A methionine, flanked by leucines and a tyrosine, lies exposed on the β-strands of our target, a PqqD family protein from a Xanthomonadales bacterium. A minibinder of 78 residues meets these strands mainly with its third and fourth helices.

The target's sequence is: MAIGEVNQGGCFELLPGVVWQPLDDGVMLLDTAKGQYFELNPSGSRMFELLLRESSVAAVAERLLIEFDTDLAQLRPDLDALIEELEQAALIRPVRPAESRS

The starting binder's sequence is: SYERKEVLKMVKKLPEVVQELYKKLQPTDAEIRILYNIVKETGSEKHVTYALMILGEYKLPKEEYEKIKKEVEELKNQ

Folding the sequences together gives this model.
């Protein structure tokens, strides 16, 4: 497969100036460019972390199904809604396909 | 500015090590807006401290940040 560099290997990446750390059971994100902050509850935090690590949204969903004892019909809409929310807030963006193939 | 004054009022309630962190960070206008929003929306010393620690990890040399992090963690465990 790719010989290029991928940032963390996730299917999404943080926009520049977005930083985060765990806060209790969730995550706090700071958008240092826009001067905004966000908090994610425990399930949203896990979704967020997996989006930065797993190679696809399908892989994220598979991990969540194992971890949360739920089904895809309930999980996938929540995952898609979180992705939409984080993209709308300009906190994450999709990672491009590995460039070593093109 | 008004936002900087309000943030400072909250910072003065925090442990001395966190106040020193705030001084070292010399927050930009955008970072002050973050802190101000947290103050207004939560009023929480804990949330403001967490935001300052995130900024510290992002902006300060690793060794300096780790010293501050250890000191803050020791206060929590009292």
């Amino acid at each position: 497969m790719a010989i290029g560099e991928v940032n963390q290997g996730g299917c999404f990446e943080l926009l520049p100036g977005v930083v985060w750390q765990p806060l209790d059971d969730g995550v706090m994100l700071l958008d240092t460019a826009k001067g905004q902050y966000f908090e994610l509850n425990p399930s949203g935090s896990r979704m967020f972390e997996l989006l930065l690590r797993e190679s696809s949204v399908a892989a994220v969903a598979e991990r969540l199904l194992i971890e949360f004892d739920t089904d895809l019909a309930q999980l996938r809409p929540d995952l898609d809604a979180l992705i939409e929310e984080l993209e709308q807030a300009a906190l994450i963006r999709p990672v491009r396909p590995a460039e070593s193939r093109s | 500015s008004y936002e900087r004054k309000e943030v400072l009022k909250m910072v003065k309630k925090l442990p001395e090590v966190v106040q020193e962190l705030y001084k070292k960070l010399q927050p930009t206008d955008a970072e002050i807006r973050i802190l101000y929003n947290i103050v207004k929306e939560t009023g929480s010393e804990k949330h403001v401290t967490y935001a300052l620690m995130i900024l510290g990890e992002y902006k300060l040399p690793k060794e300096e940040y780790e010293k501050i992090k250890k000191e803050v963690e020791e206060l929590k465990n009292q």

Every structure and every effect on binding here is computed rather than measured. All mutations are in the binder, and each mutant is made from and compared with the best design so far, its parent.

Does I54W with Y58L weaken the interaction? On helix 4, Ile54 nestles among the target's Val19, Trp20, Gln21, Met28 and Leu30, while Tyr58 rests on Val19. Yes, the predicted interaction is far weaker, and the mutant cannot be placed reliably. Tryptophan may be too bulky here, though losing the tyrosine ring could also matter.

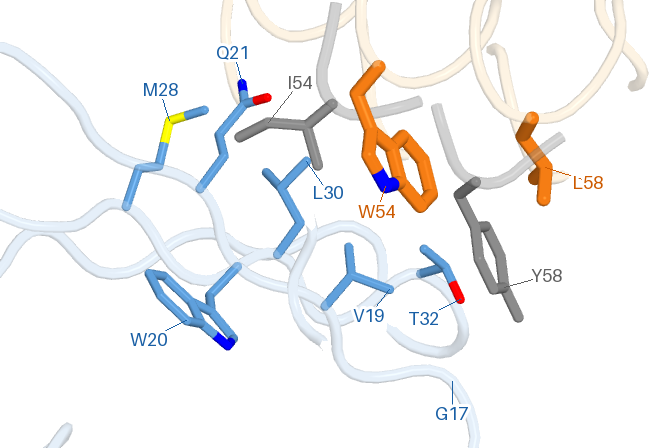
I54W and Y58L near target Val19, Trp20, Met28 and Leu30, with old side chains gray, new ones orange and target residues blue. The close-ups each come from a single predicted structure, whose polar contacts are dashed; only those that persist from model to model count as bonds in the text.

Does R33G with N37E weaken or strengthen the association? On helix 3, Arg33 lies against the target's Gly35 and Asn37 against its Tyr37. The pair is predicted to weaken it. Gly33 only grazes Gly35, and although Glu37 still meets Tyr37, the binder's Glu41 loses its packing and hydrogen bond there. Glycine may loosen the helix, or the neighbouring glutamates may repel each other.

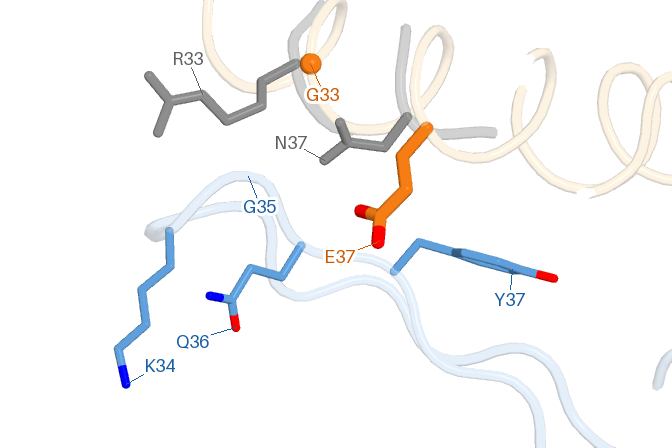
R33G and N37E beside target Gly35 and Tyr37.

Plainly, does H47D with Y58D help or harm? The binder's His47 touches the target's Met28 and hydrogen-bonds to its Glu39, while Tyr58 covers its Val19. It harms predicted binding greatly, leaving no dependable pose. One aspartate would face a like charge and the other a nonpolar side chain, so either could be responsible.

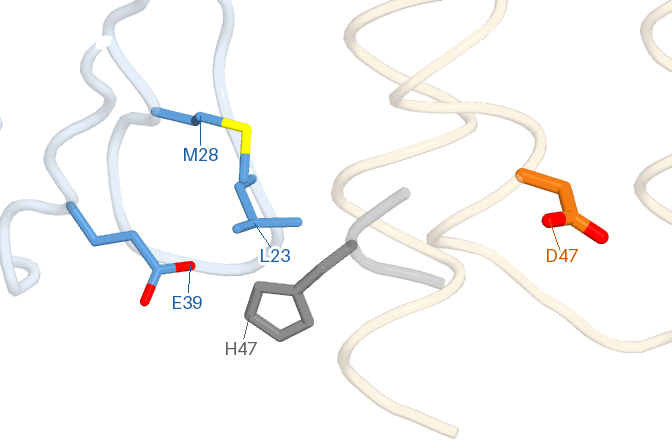
H47D laid onto the parent's pose, by target Leu23, Met28 and Glu39.

Does M53D with I54F favour binding or disfavour it? The binder's Met53 merely brushes the target's Gln21, whereas Ile54 fills the patch around its Val19 and Leu30. The prediction disfavours it. Asp53 makes no lasting contact, and Phe54 keeps the patch except for Met28. Helix 4 gains contacts elsewhere, but helix 3 loses some with target Met28 and Tyr37, suggesting that the binder shifts.

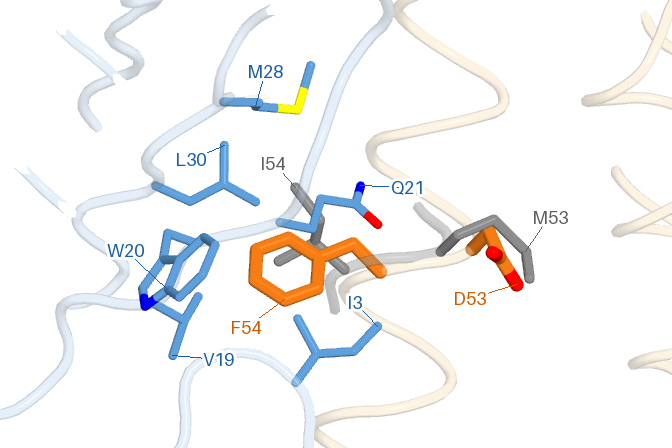
M53D and I54F with target Val19, Gln21, Met28 and Leu30.

Is the interaction weakened by R33L with I54A, replacing the arginine on target Gly35 and that same isoleucine? Yes, it is modelled as weaker. Leu33 hardly reaches Gly35, and Ala54 only skims the target's Val19, Gln21 and Leu30. Alanine probably leaves a hollow, although its cost cannot be separated from that of R33L.

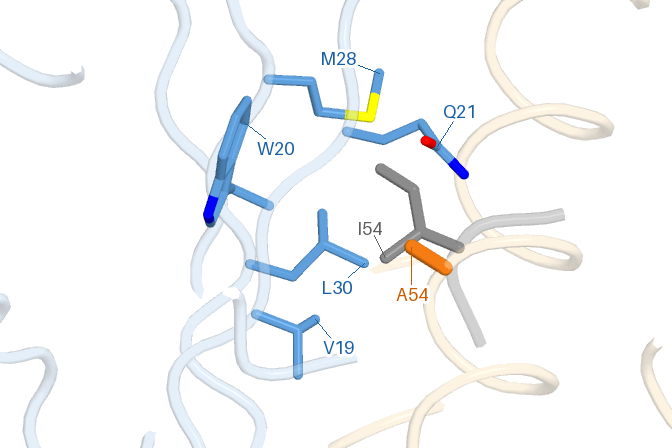
I54A facing target Val19, Gln21 and Leu30.

Would I38V with Y65H strengthen the association or weaken it? The binder's Ile38 spans the target's Met28 and Tyr37, and Tyr65, on helix 5, hydrogen-bonds to its Gln21. The computed association weakens. Val38 retains only Tyr37, His65 has no stable partner, and other contacts with target Tyr37 and Leu30 disappear. Both replacements may simply be too short.

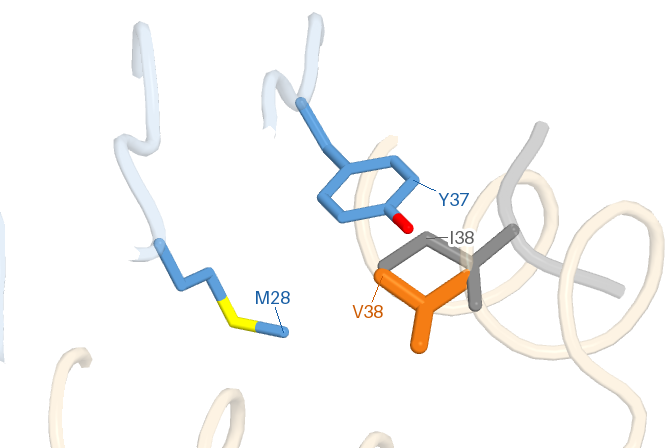
I38V beside target Met28 and Tyr37.

Is K5E with I54L a help or a harm? Lys5, on helix 1, has no regular contact with the target, while Ile54 touches Met28 and its neighbours there. It helps predicted binding, and this mutant becomes the parent. Glu5 remains clear of the target. Leu54 gives up Met28, but the binder's Tyr50 picks it up and gains a backbone hydrogen bond with target Gln21, while His47 reaches target Leu23. Helix 3 loses some contacts. Much the same shift accompanies the unfavourable Phe54 mutant, so contacts alone do not explain the gain or assign it to either mutation.

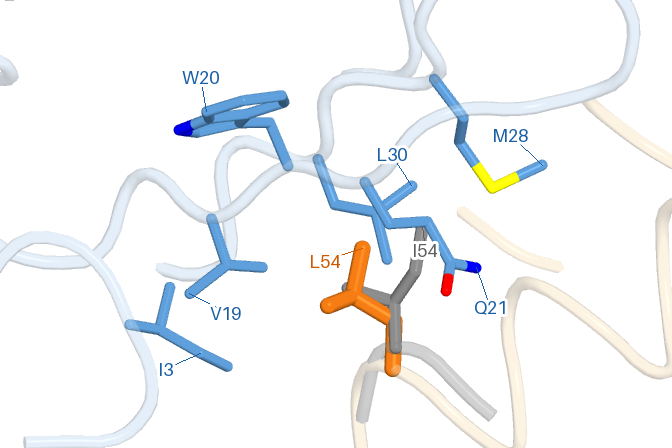
I54L among target Val19, Trp20, Gln21, Met28 and Leu30.

Do A30D, N37D and A51L together favour or disfavour binding? The binder's Ala30 and Asn37 lightly touch the target around Gly35, and Ala51 sits against its Met28. They strongly disfavour it in the prediction, and no convincing pose emerges. Leucine may not fit where a methyl group does, though the added charges could contribute.

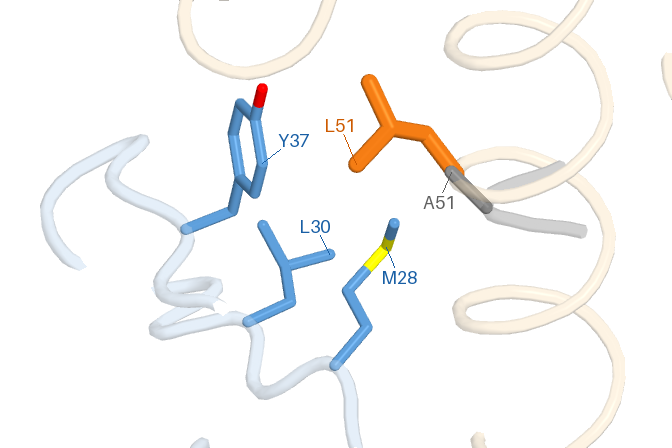
A51L near target Met28, Leu30 and Tyr37.

Does Y50N with L54I weaken the interaction? The binder's Tyr50 contacts the target's Gln21, Leu23 and Met28, and Leu54 its Val19, Trp20, Gln21 and Leu30. Yes, the predicted loss is large, and the pose becomes uncertain. Since the starting design accommodates isoleucine, losing the ring seems the likelier cause, at least in this parent.

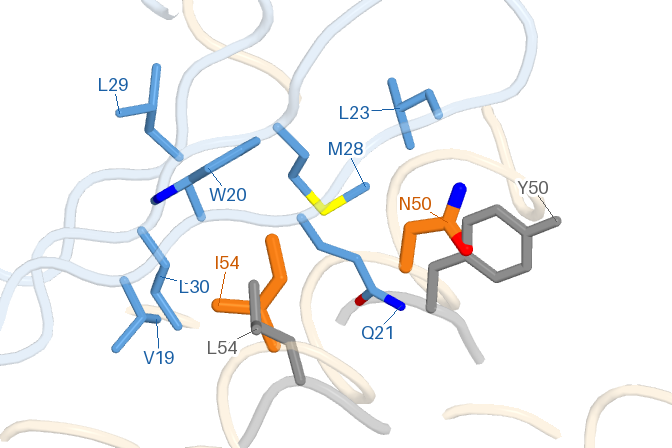
Y50N and L54I with target Gln21, Leu23, Met28 and Leu30.

Does E31L with A51I weaken or strengthen the association? The binder's Glu31 just reaches the target's Thr32, and Ala51 abuts its Met28. The modelled association weakens sharply, with no trustworthy placement. A second poor result with a larger residue at 51 suggests crowding, although neither mutant tests that position alone.

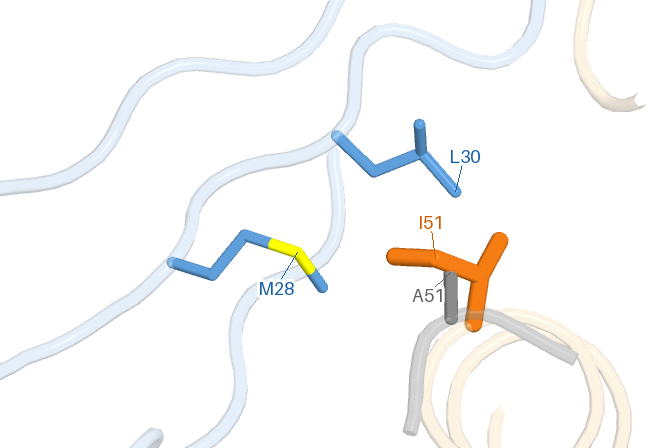
A51I facing target Met28 and Leu30.

Does R33K with Y50L help or hurt? The binder's Arg33 now only brushes the target's Lys34 and Gly35, while Tyr50 covers its Leu23 and Met28. Neither, really: predicted binding is about the same, and the parent stays. Lys33 grazes Gly35, and Leu50 keeps Met28 without Leu23 or the backbone bond to target Gln21. A smaller hydrophobic side chain apparently suffices.

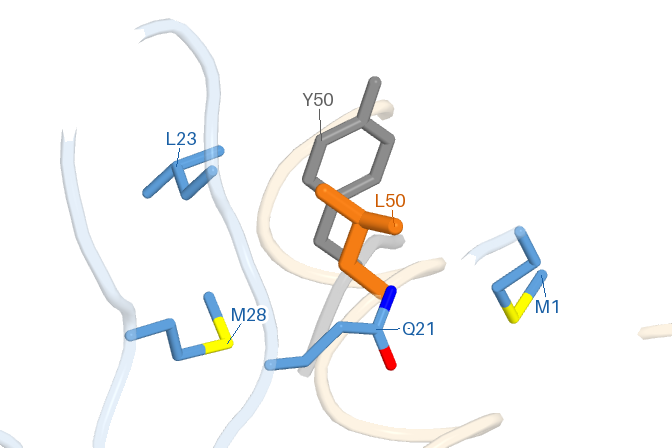
Y50L beside target Gln21, Leu23 and Met28.

Is binding favoured or disfavoured by A30P with H47K? The binder's Ala30 skirts the target from Thr32 to Gly35, and His47 leans on its Leu23. Neither, the prediction suggests, so these are not kept. Pro30 touches as lightly as alanine. Lys47 retains Leu23 and forms a salt bridge with target Glu39, and helix 3 regains contacts, but Ala51 leaves target Met28. The contacts do not explain why this brings no net gain.

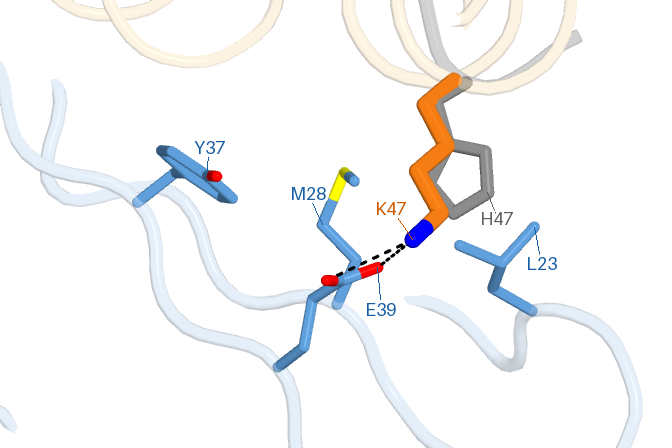
H47K near target Leu23 and Glu39.

Does I34G with Y58L loosen the interaction? The binder's Ile34 lies across the target's Leu30, Gly35 and Gln36, and Tyr58 across its Val19 and Thr32. Yes, it is expected to be far looser. Leu58 keeps both partners, but Gly34 trades its packing for a backbone hydrogen bond with Gly35, and the binder's Leu54 also leaves Leu30. Uncovering that leucine is a plausible cost, though Y58L may share the blame.

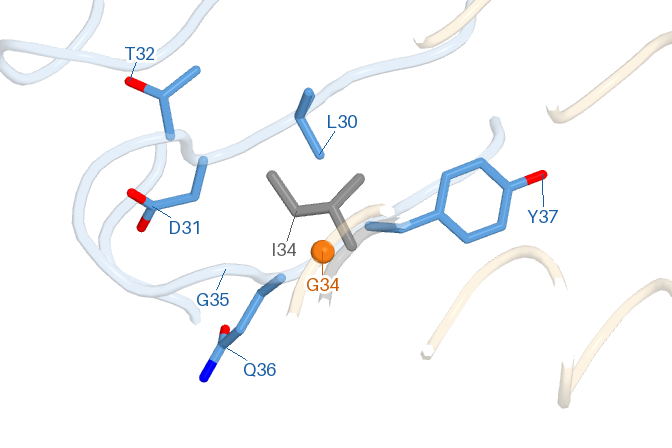
I34G with target Leu30, Gly35 and Gln36.

Is the association stronger or weaker with Y50F and Y58H? The binder's Tyr50 rests on the target's Leu23 and Met28, and Tyr58 on its Val19 and Thr32. It is computed to be much weaker, and no pose is well supported. Because leucine is tolerated at 50, suspicion falls on the smaller, more polar His58, but this remains an inference.

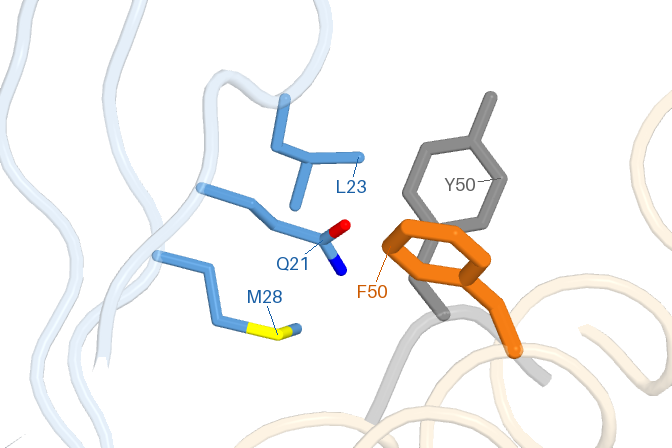
Y50F laid onto the parent's pose, by target Gln21, Leu23 and Met28.

Do H47K, Y50N and L54I together help or harm? The binder's His47 touches the target's Leu23, Tyr50 its Gln21, Leu23 and Met28, and Leu54 the patch around its Val19. They help predicted binding, giving a new parent. Lys47 forms a salt bridge with target Glu39, Asn50 meets Leu23, Ile54 recovers Met28, and the binder's Asn37 and Glu41 renew contacts with target Tyr37. Y50N with L54I fares badly without H47K, so lysine makes the difference in this setting. Perhaps its salt bridge matters most once the large side chain at 50 is gone.

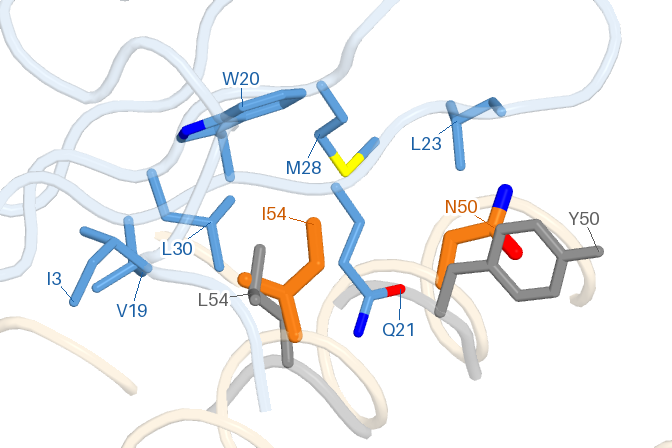
Y50N and L54I among target Val19, Leu23, Met28 and Leu30.

Does I34Q with N50M favour binding or disfavour it? The binder's Ile34 contacts the target's Leu30, Thr32, Gly35 and Gln36, and Asn50 its Leu23. Predicted binding is heavily disfavoured, with no reliable arrangement to inspect. A polar amide may cover Leu30 poorly, though an effect of methionine cannot be excluded.

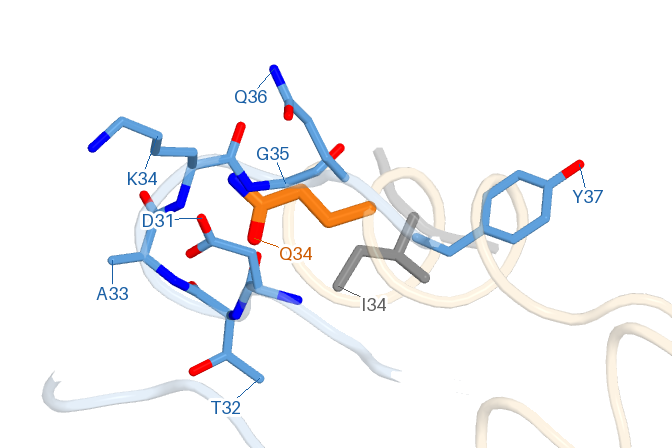
I34Q laid onto the parent's pose, by target Thr32, Gly35 and Gln36.

Do R33E, T42I and E57T weaken the interaction? The binder's Arg33 meets the target's Gly35, Thr42 grazes its Tyr37, and Glu57 hydrogen-bonds to its Gln21. Yes, the modelled interaction weakens. Glu33 and Thr57 preserve their contacts, and Ile42 makes none that lasts. However, the binder's Tyr65 and Met53 lose their hydrogen bonds with Gln21, and Glu41 its packing against Tyr37. A frayed network around Gln21 may be part of the reason.

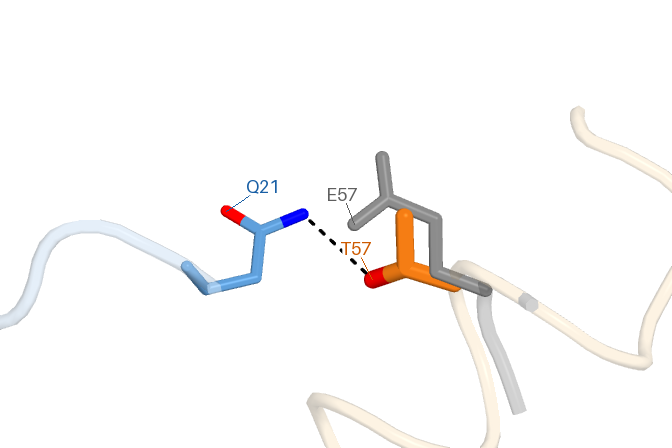
E57T beside target Gln21.

Do K47R, Y58G and Y65L weaken or strengthen the association? The binder's Lys47 pairs with the target's Glu39, Tyr58 covers its Val19, and Tyr65 bonds to its Gln21. They are predicted to weaken it. Arg47 keeps the salt bridge and adds target Met28, and the binder's Lys76 pairs with target Asp24. Yet Gly58 and Leu65 lose touch with the target, and Met53 loses its bond to Gln21. Removing the tyrosines probably outweighs the gains.

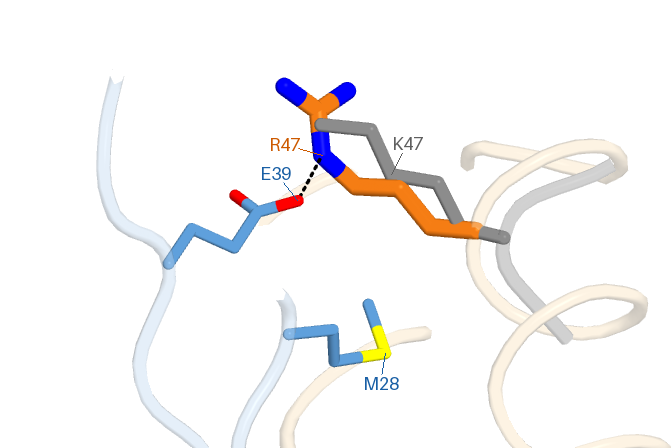
K47R near target Met28 and Glu39.

The best design is therefore the parent produced by H47K, Y50N and L54I, with predicted binding far better than at the start. It carries K5E, H47K and Y50N, position 54 having returned to isoleucine.

Its sequence is: SYEREEVLKMVKKLPEVVQELYKKLQPTDAEIRILYNIVKETGSEKKVTNALMILGEYKLPKEEYEKIKKEVEELKNQ

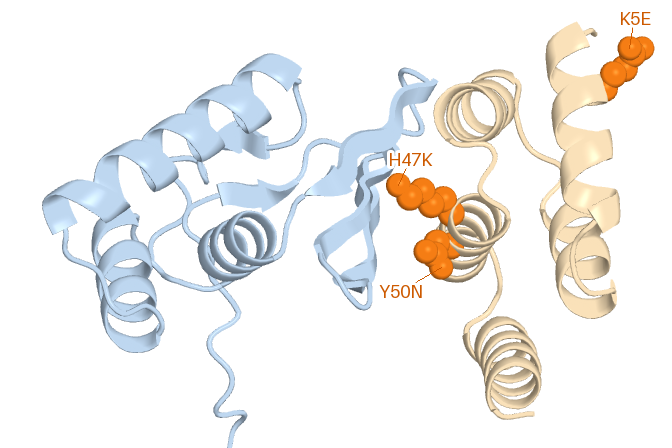
The final complex, with the target pale blue, the binder pale orange and the side chains changed by K5E, H47K and Y50N as orange spheres.

What, then, does this target want? The predictions favour medium-sized aliphatic side chains over its nonpolar strands: isoleucine or leucine at binder position 54, and isoleucine at 34 over target Leu30. They also favour a small residue at 51 and tyrosine at 58 over target Val19. Around this core, the binder's Asn37, Ile38 and Glu41 hold target Tyr37, while Glu57 and Tyr65 hydrogen-bond to target Gln21. Lysine at 47 suits target Glu39, and asparagine at 50 is favoured only in its company; without it, tyrosine or leucine serves there.

The predictions discourage aromatic bulk or alanine at 54, large residues at 51, glycine or glutamine at 34, an acid at 47, and replacing Tyr58 or Tyr65. Most of these preferences are inferred from mutations made together, and each may depend on the residues around it.